# Substitutions in a minibinder against a Selenomonadaceae toxin

The target is the toxin component of a toxin-antitoxin system from Selenomonadaceae, or possibly one domain of it.

Target sequence: MYQCFPSYDLRKIQQTGYFITRTALMSAAELGFDADGIHEVIASMEQSHFYKSMTSKYNHKVWQDVYHVPFGEYLLYIKFTANDIVSDFWLLSFKEK

Starting binder sequence: DPEGTRIALREARRFLRRYRGRIPPGDRGAVRRVLLDVARQFPLKLVREVLRRARAHIRRHGRLTLLDAKRTFIETLQDPEEND

A model of the two together, with the target as the first chain:
Amino acid sequence: MYQCFPSYDLRKIQQTGYFITRTALMSAAELGFDADGIHEVIASMEQSHFYKSMTSKYNHKVWQDVYHVPFGEYLLYIKFTANDIVSDFWLLSFKEK
Amino acid sequence: DPEGTRIALREARRFLRRYRGRIPPGDRGAVRRVLLDVARQFPLKLVREVLRRARAHIRRHGRLTLLDAKRTFIETLQDPEEND
Repeated sequence: MYQCFPSYDLRKIQQTGYFITRTALMSAAELGFDADGIHEVIASMEQSHFYKSMTSKYNHKVWQDVYHVPFGEYLLYIKFTANDIVSDFWLLSFKEK
Repeated sequence: DPEGTRIALREARRFLRRYRGRIPPGDRGAVRRVLLDVARQFPLKLVREVLRRARAHIRRHGRLTLLDAKRTFIETLQDPEEND
């Protein structure tokens, strides 16, 4: 399922923080971003970077927000999720678009 | 799928009994809630993978904290080849 608006509040993600999956951390490292670099990119994000929200393959109640984020010479694919079970925001993807 | 859910709950409860000593005391209730909620809401195949990864984490690191359980679930939920 898709929707054309975010499921999660970007400002809240930036204010409260998020955890990072191993996949996102490794993909970011391949582009030269350490954890501080990741946080710098996430802090630079704007609502206008939003691309789409889509449901998880395993559960159509779990939404994932996708952003396309210009940063320096990169155009980055950044994906966030949350759900009631874990109660936190999670960075799922941090890679070149 | 009521039967898949019944099996998933049984397997999650067995995991919690077997590995109680590997979960920090302050995390035990919350880890139990996470794993049972996963078992209630997700297909048996995913629940089994979460439990497999949780056991592997315990084997490698000796303990399963609340953060470890949450990360294990989130990473299992994410299909590495899913449409990005």

Every structure and outcome described here is a model's prediction, not an experimental result.

## Helix 4 near target V86 and W90

The first candidate carries K70→L. Binder K70 lies against target V86, hydrogen-bonds to its backbone and forms a salt bridge with target D88. The substitution is predicted to leave the binder holding the target less tightly. Leucine keeps only the packing on V86, which suggests that the charged tip of lysine matters.

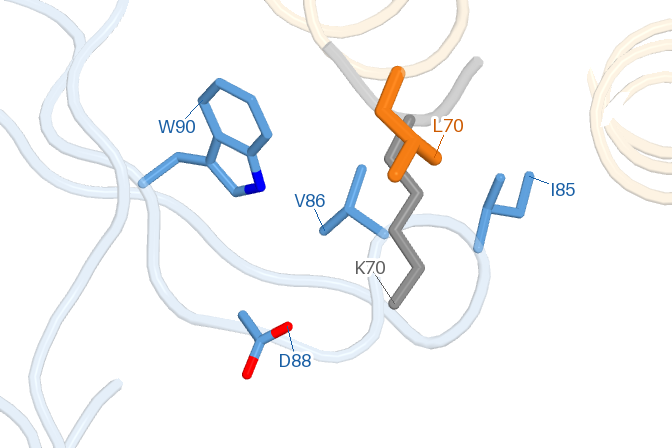
K70→L, with the old side chain in gray, the new one in orange and target I85, V86, D88 and W90 in blue. Dashes in these pictures mark polar contacts in a single prediction; some don't hold up in repeat predictions, and the text doesn't count them.

K70→F replaces the same lysine with an aromatic ring, and this variant's modelled binding is weaker than that of the best design so far. Phenylalanine touches target V86 and W90, but the added nonpolar contact apparently cannot make up for the hydrogen bond and salt bridge.

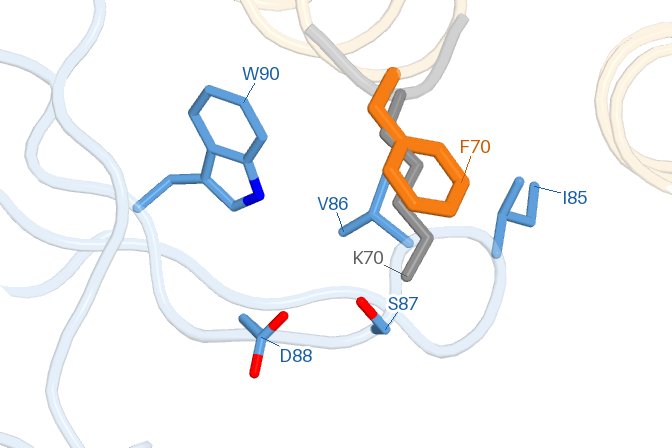
K70→F beside target V86, D88 and W90.

About a turn earlier in the helix, L67→I alters a residue resting on target F19 and W90. Carrying it, the binder is expected to bind like the best design so far, which remains the starting sequence. Isoleucine keeps F19 and loses W90, so that second contact seems dispensable.

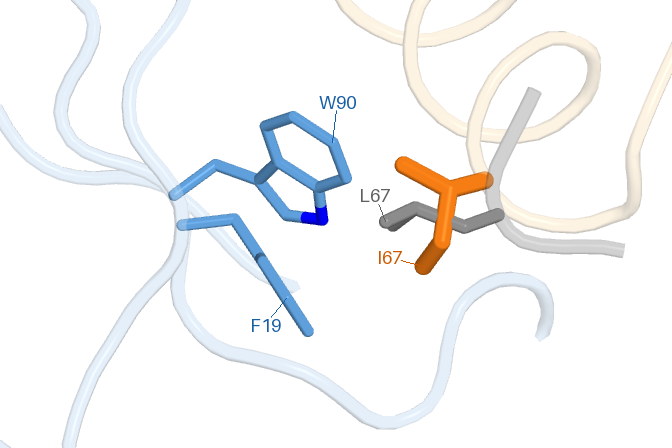
L67→I beside target F19 and W90.

## Helix 4 and the C-terminal tail

D84→L changes the binder's last residue, which forms a salt bridge with target K95. It appears inconsequential for predicted binding, and D84 stays. Leucine only grazes target Y77, while binder D79 gains a hydrogen bond to the backbone of target K57. The exposed salt bridge may be worth little, or the new bond may offset its loss.

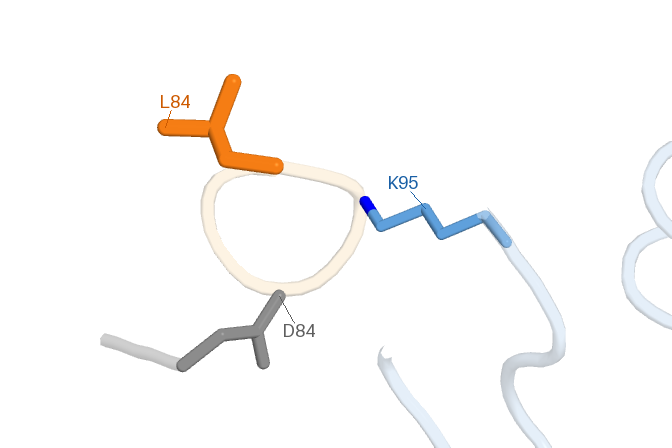
D84→L near target K95, with the old binder superimposed on the new pose.

E81→D shortens a residue at the end of helix 4 that has no stable contact with the target. The prediction is that it leaves the binder holding the target more tightly, and this candidate becomes the best design so far. D81 merely brushes target K95, so the contacts do not explain the gain.

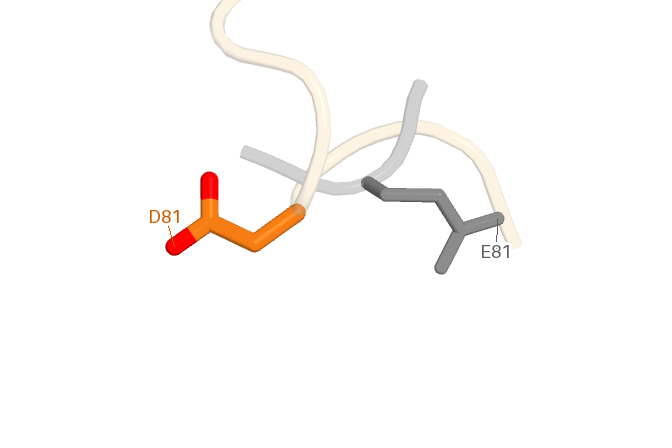
E81→D, with no target residue close enough to be drawn.

With D81 in place, the next candidate returns to K70→F, where the lysine still engages target V86 and D88. Its computed binding is weaker than that of the best design so far. The ring again touches V86 and W90, and binder Q78 gains a hydrogen bond to target S93. Losing the lysine's polar contacts is the likely cost in both backgrounds.

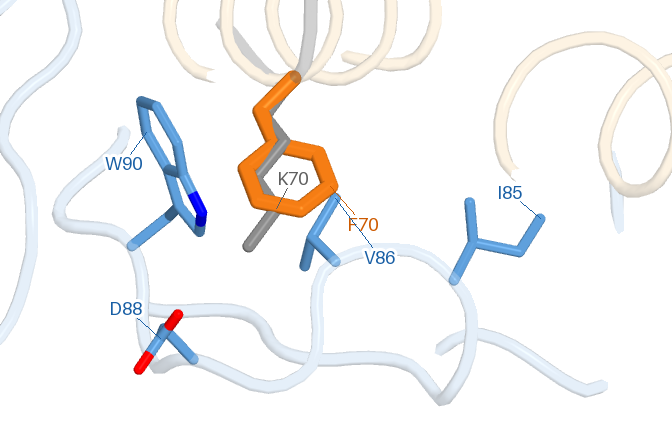
K70→F in the D81 background, beside target V86, D88 and W90.

Q78→L replaces a glutamine that lies against target L92 and hydrogen-bonds to its backbone. With leucine there, the binder is predicted to bind worse than the best design so far. The packing survives but the hydrogen bond does not, suggesting that this edge of the target's strand prefers a polar partner.

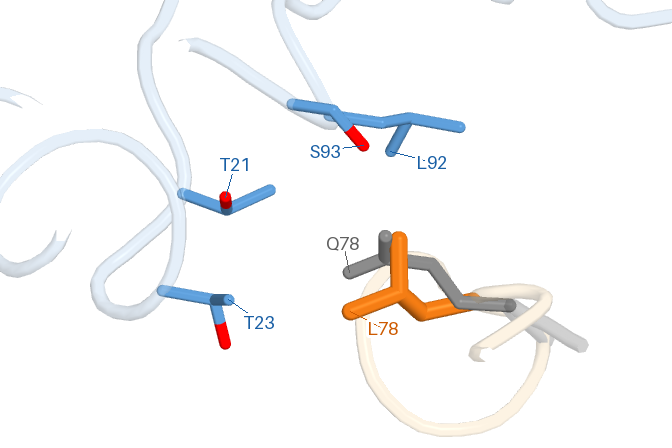
Q78→L beside target T21, T23, L92 and S93.

P80→M replaces a proline late in helix 4 that makes only glancing contact with target K57. It appears highly beneficial to predicted binding and is carried forward. M80 packs against target Y58 and hydrogen-bonds to it through its own backbone. Binder D81 now rests on target S56 and hydrogen-bonds to both S56 and the K57 backbone, while binder L77 leaves target V62. Removing proline frees a backbone NH and relaxes the chain's geometry, which plausibly lets this segment settle onto the target loop. That effect cannot be separated from methionine's own packing.

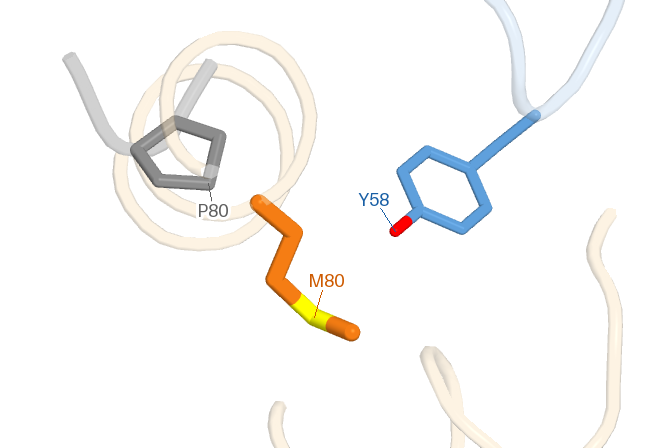
P80→M beside target Y58, with the old binder superimposed on the new pose.

## Helix 2, helix 4 and the tail

Q41→E puts a charge on a helix 2 residue that touches target I85 and hydrogen-bonds through its backbone to target N59. In the model, the binder holds the target just as tightly, and Q41 stays. Both contacts persist, probably because neither needs the side-chain amide.

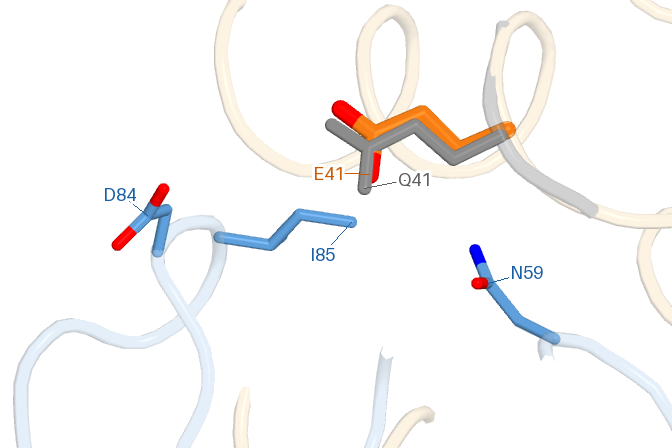
Q41→E beside target N59, D84 and I85.

Q78→H alters the helix 4 glutamine that packs against target L92 and bonds to its backbone. This variant's predicted binding is stronger, making it the best design so far, with H78, M80 and D81. Histidine keeps the L92 packing and trades the backbone bond for one to target S93, while binder N83 gains contact with target M54. Unlike leucine, the ring can both pack and hydrogen-bond, which may explain the different outcomes.

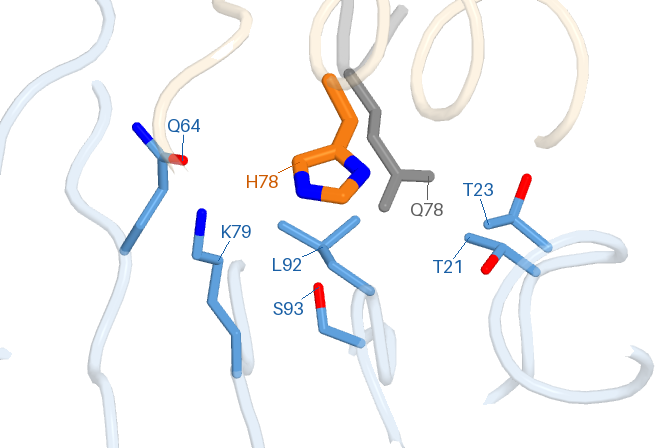
Q78→H beside target T21, T23, L92 and S93.

D84→P replaces a terminal aspartate that now touches target Y77 and K95, forms salt bridges with target K79 and K95, and hydrogen-bonds to target S93. Carrying it, the binder is expected to bind like the best design so far, so D84 is retained. Proline only skims target K57. Binder H78 loses its bond to S93, and binder N83 leaves target M54 and Q64. However, binder E82 pairs with K79 and the backbone of binder D81 bonds to K57, so the tail seems able to find a comparable arrangement.

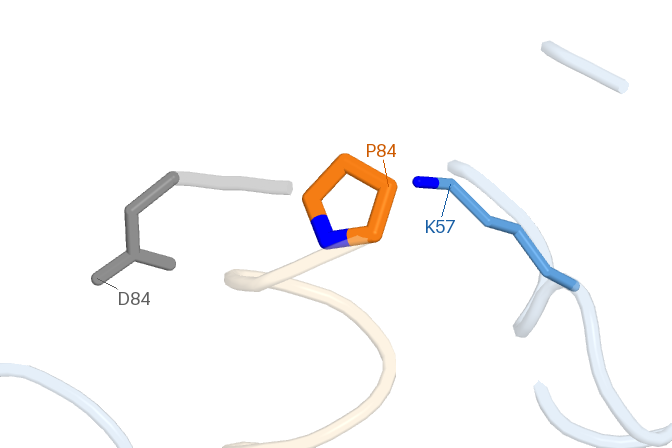
D84→P near target K57, with the old binder superimposed on the new pose.

D37→S shortens a helix 2 residue that rests on target I85. It appears neutral for modelled binding and is not adopted. Serine still reaches I85, so the charge seems unnecessary here. Binder D81 loses its packing on target Y58 at no evident cost.

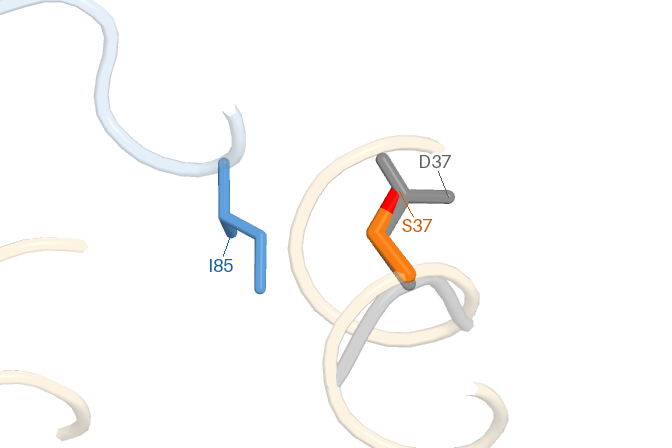
D37→S beside target I85.

R71→Y replaces a helix 4 arginine lying against target W90. It is predicted to leave binding about as tight as before, and R71 stays. Tyrosine spreads over target F19, I20 and W90 and hydrogen-bonds to the I20 backbone. Meanwhile binder L67 loses W90, binder H78 loses its bond to target S93, and the tail changes partners. These gains and losses may cancel.

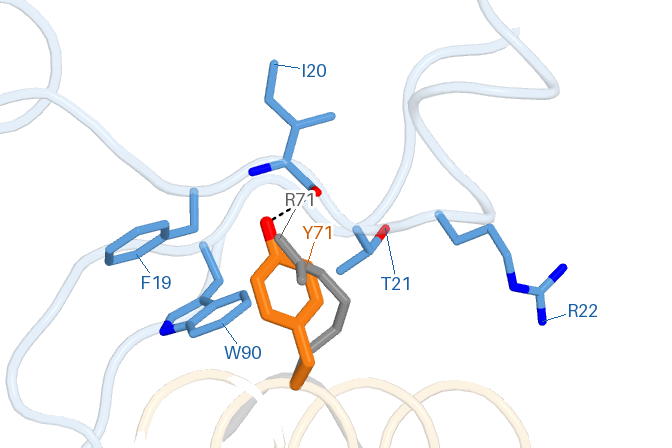
R71→Y beside target F19, I20, T21 and W90.

D84→E lengthens the terminal residue that engages target Y77, K79, S93 and K95. The variant's computed binding is on par with that of the best design so far, which is kept. Glutamate instead hydrogen-bonds to target Y58 and, through its backbone, to K57. The neighboring binder residues shift as they do with proline, again suggesting an adaptable tail.

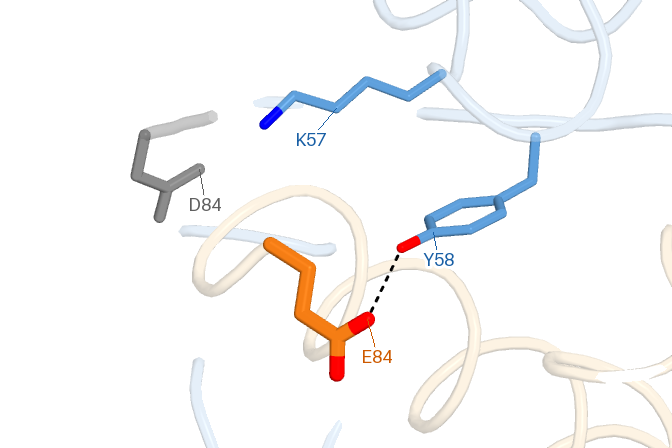
D84→E beside target K57 and Y58, with the old binder superimposed on the new pose.

D81→E restores the original glutamate at a position that now touches target S56 and Y58 and hydrogen-bonds to S56 and the K57 backbone. With it, the binder is predicted to bind worse than the best design so far, so D81 stays. Glutamate keeps those contacts, adds packing on K57 and bonds to target Q64. Although binder K45, E82 and D84 also gain contacts, binder N83 loses target M54, Q64 and K79. Similar tail shifts are tolerated in other candidates, so the contacts do not clearly explain the preference for aspartate.

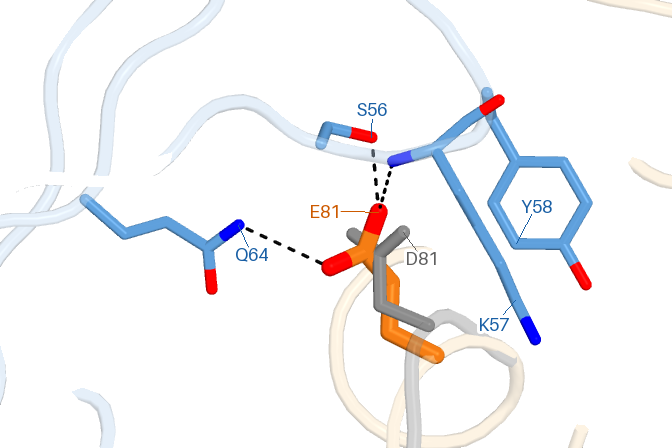
D81→E beside target S56, K57, Y58 and Q64.

V38→T adds a hydroxyl group to a helix 2 position that packs against target I85. It appears to make little difference to predicted binding and is not kept. Threonine is only just in contact with I85, perhaps tolerably because several other binder residues surround that side chain.

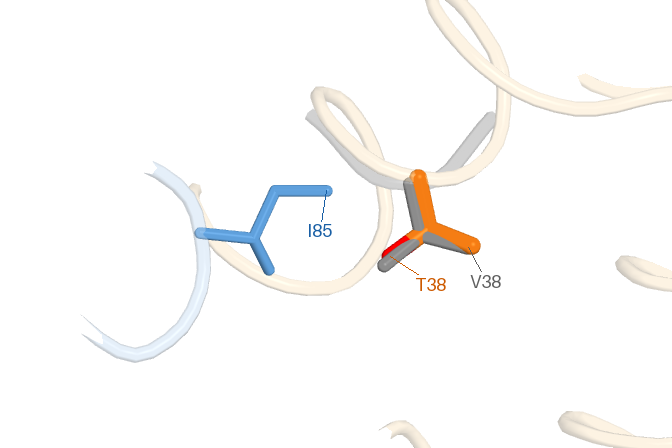
V38→T beside target I85.

R71→M removes the charge from the arginine lying on target W90. The binder is expected to hold the target just as tightly, and the best design so far is unchanged. Methionine touches target T21 and W90, and binder E75 gains a bond to the backbone of target T23. The H78 bond to target S93 disappears as the tail rearranges. Arginine, tyrosine and methionine all cover W90, so packing probably matters more here than charge.

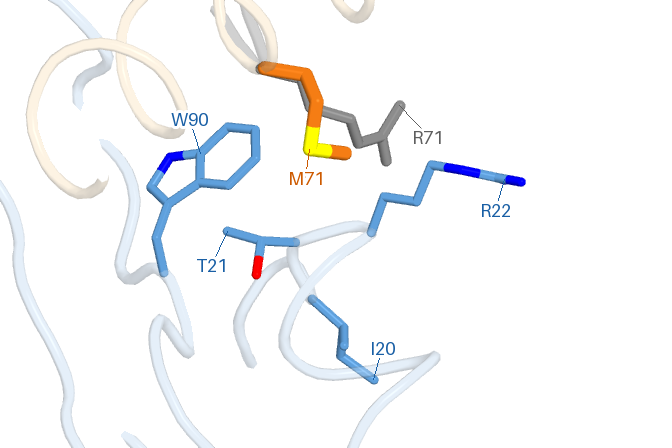
R71→M beside target I20, T21, R22 and W90.

## The resulting interface

The best design overall carries Q78→H, P80→M and E81→D. Its predicted binding is far better than that of the starting design, and its interface is modelled with confidence.

Final binder sequence: DPEGTRIALREARRFLRRYRGRIPPGDRGAVRRVLLDVARQFPLKLVREVLRRARAHIRRHGRLTLLDAKRTFIETLHDMDEND

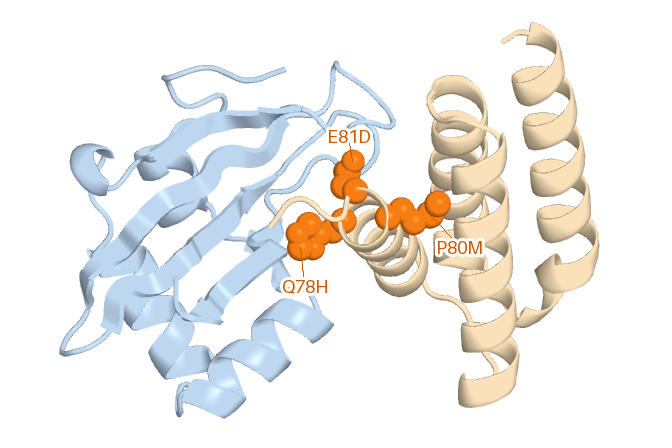
The whole final complex, with the target in pale blue, the binder in pale orange and the side chains that differ from the start as orange spheres.

The predictions favor a binder whose helix 4 combines nonpolar packing with a few well-placed polar groups. Binder L67, R71, F73 and I74 cover target F19, I85, V86 and W90, while helix 2 and binder F42 also enclose I85. Binder E75 pairs with target R22. Of these binder positions, F42, F73, I74 and E75 are untested.

The clearest preferences are lysine at 70, facing the target's V86 backbone and D88; histidine at 78, able to pack and hydrogen-bond at target L92 and S93; methionine at 80, against target Y58; and aspartate at 81, beside target S56 and K57. Binder positions 37, 38, 41, 67, 71 and 84 tolerate the substitutions tried, and extra contacts there bring no clear gain. The predictions argue against nonpolar replacements at 70, leucine at 78, proline at 80 and the longer glutamate at 81.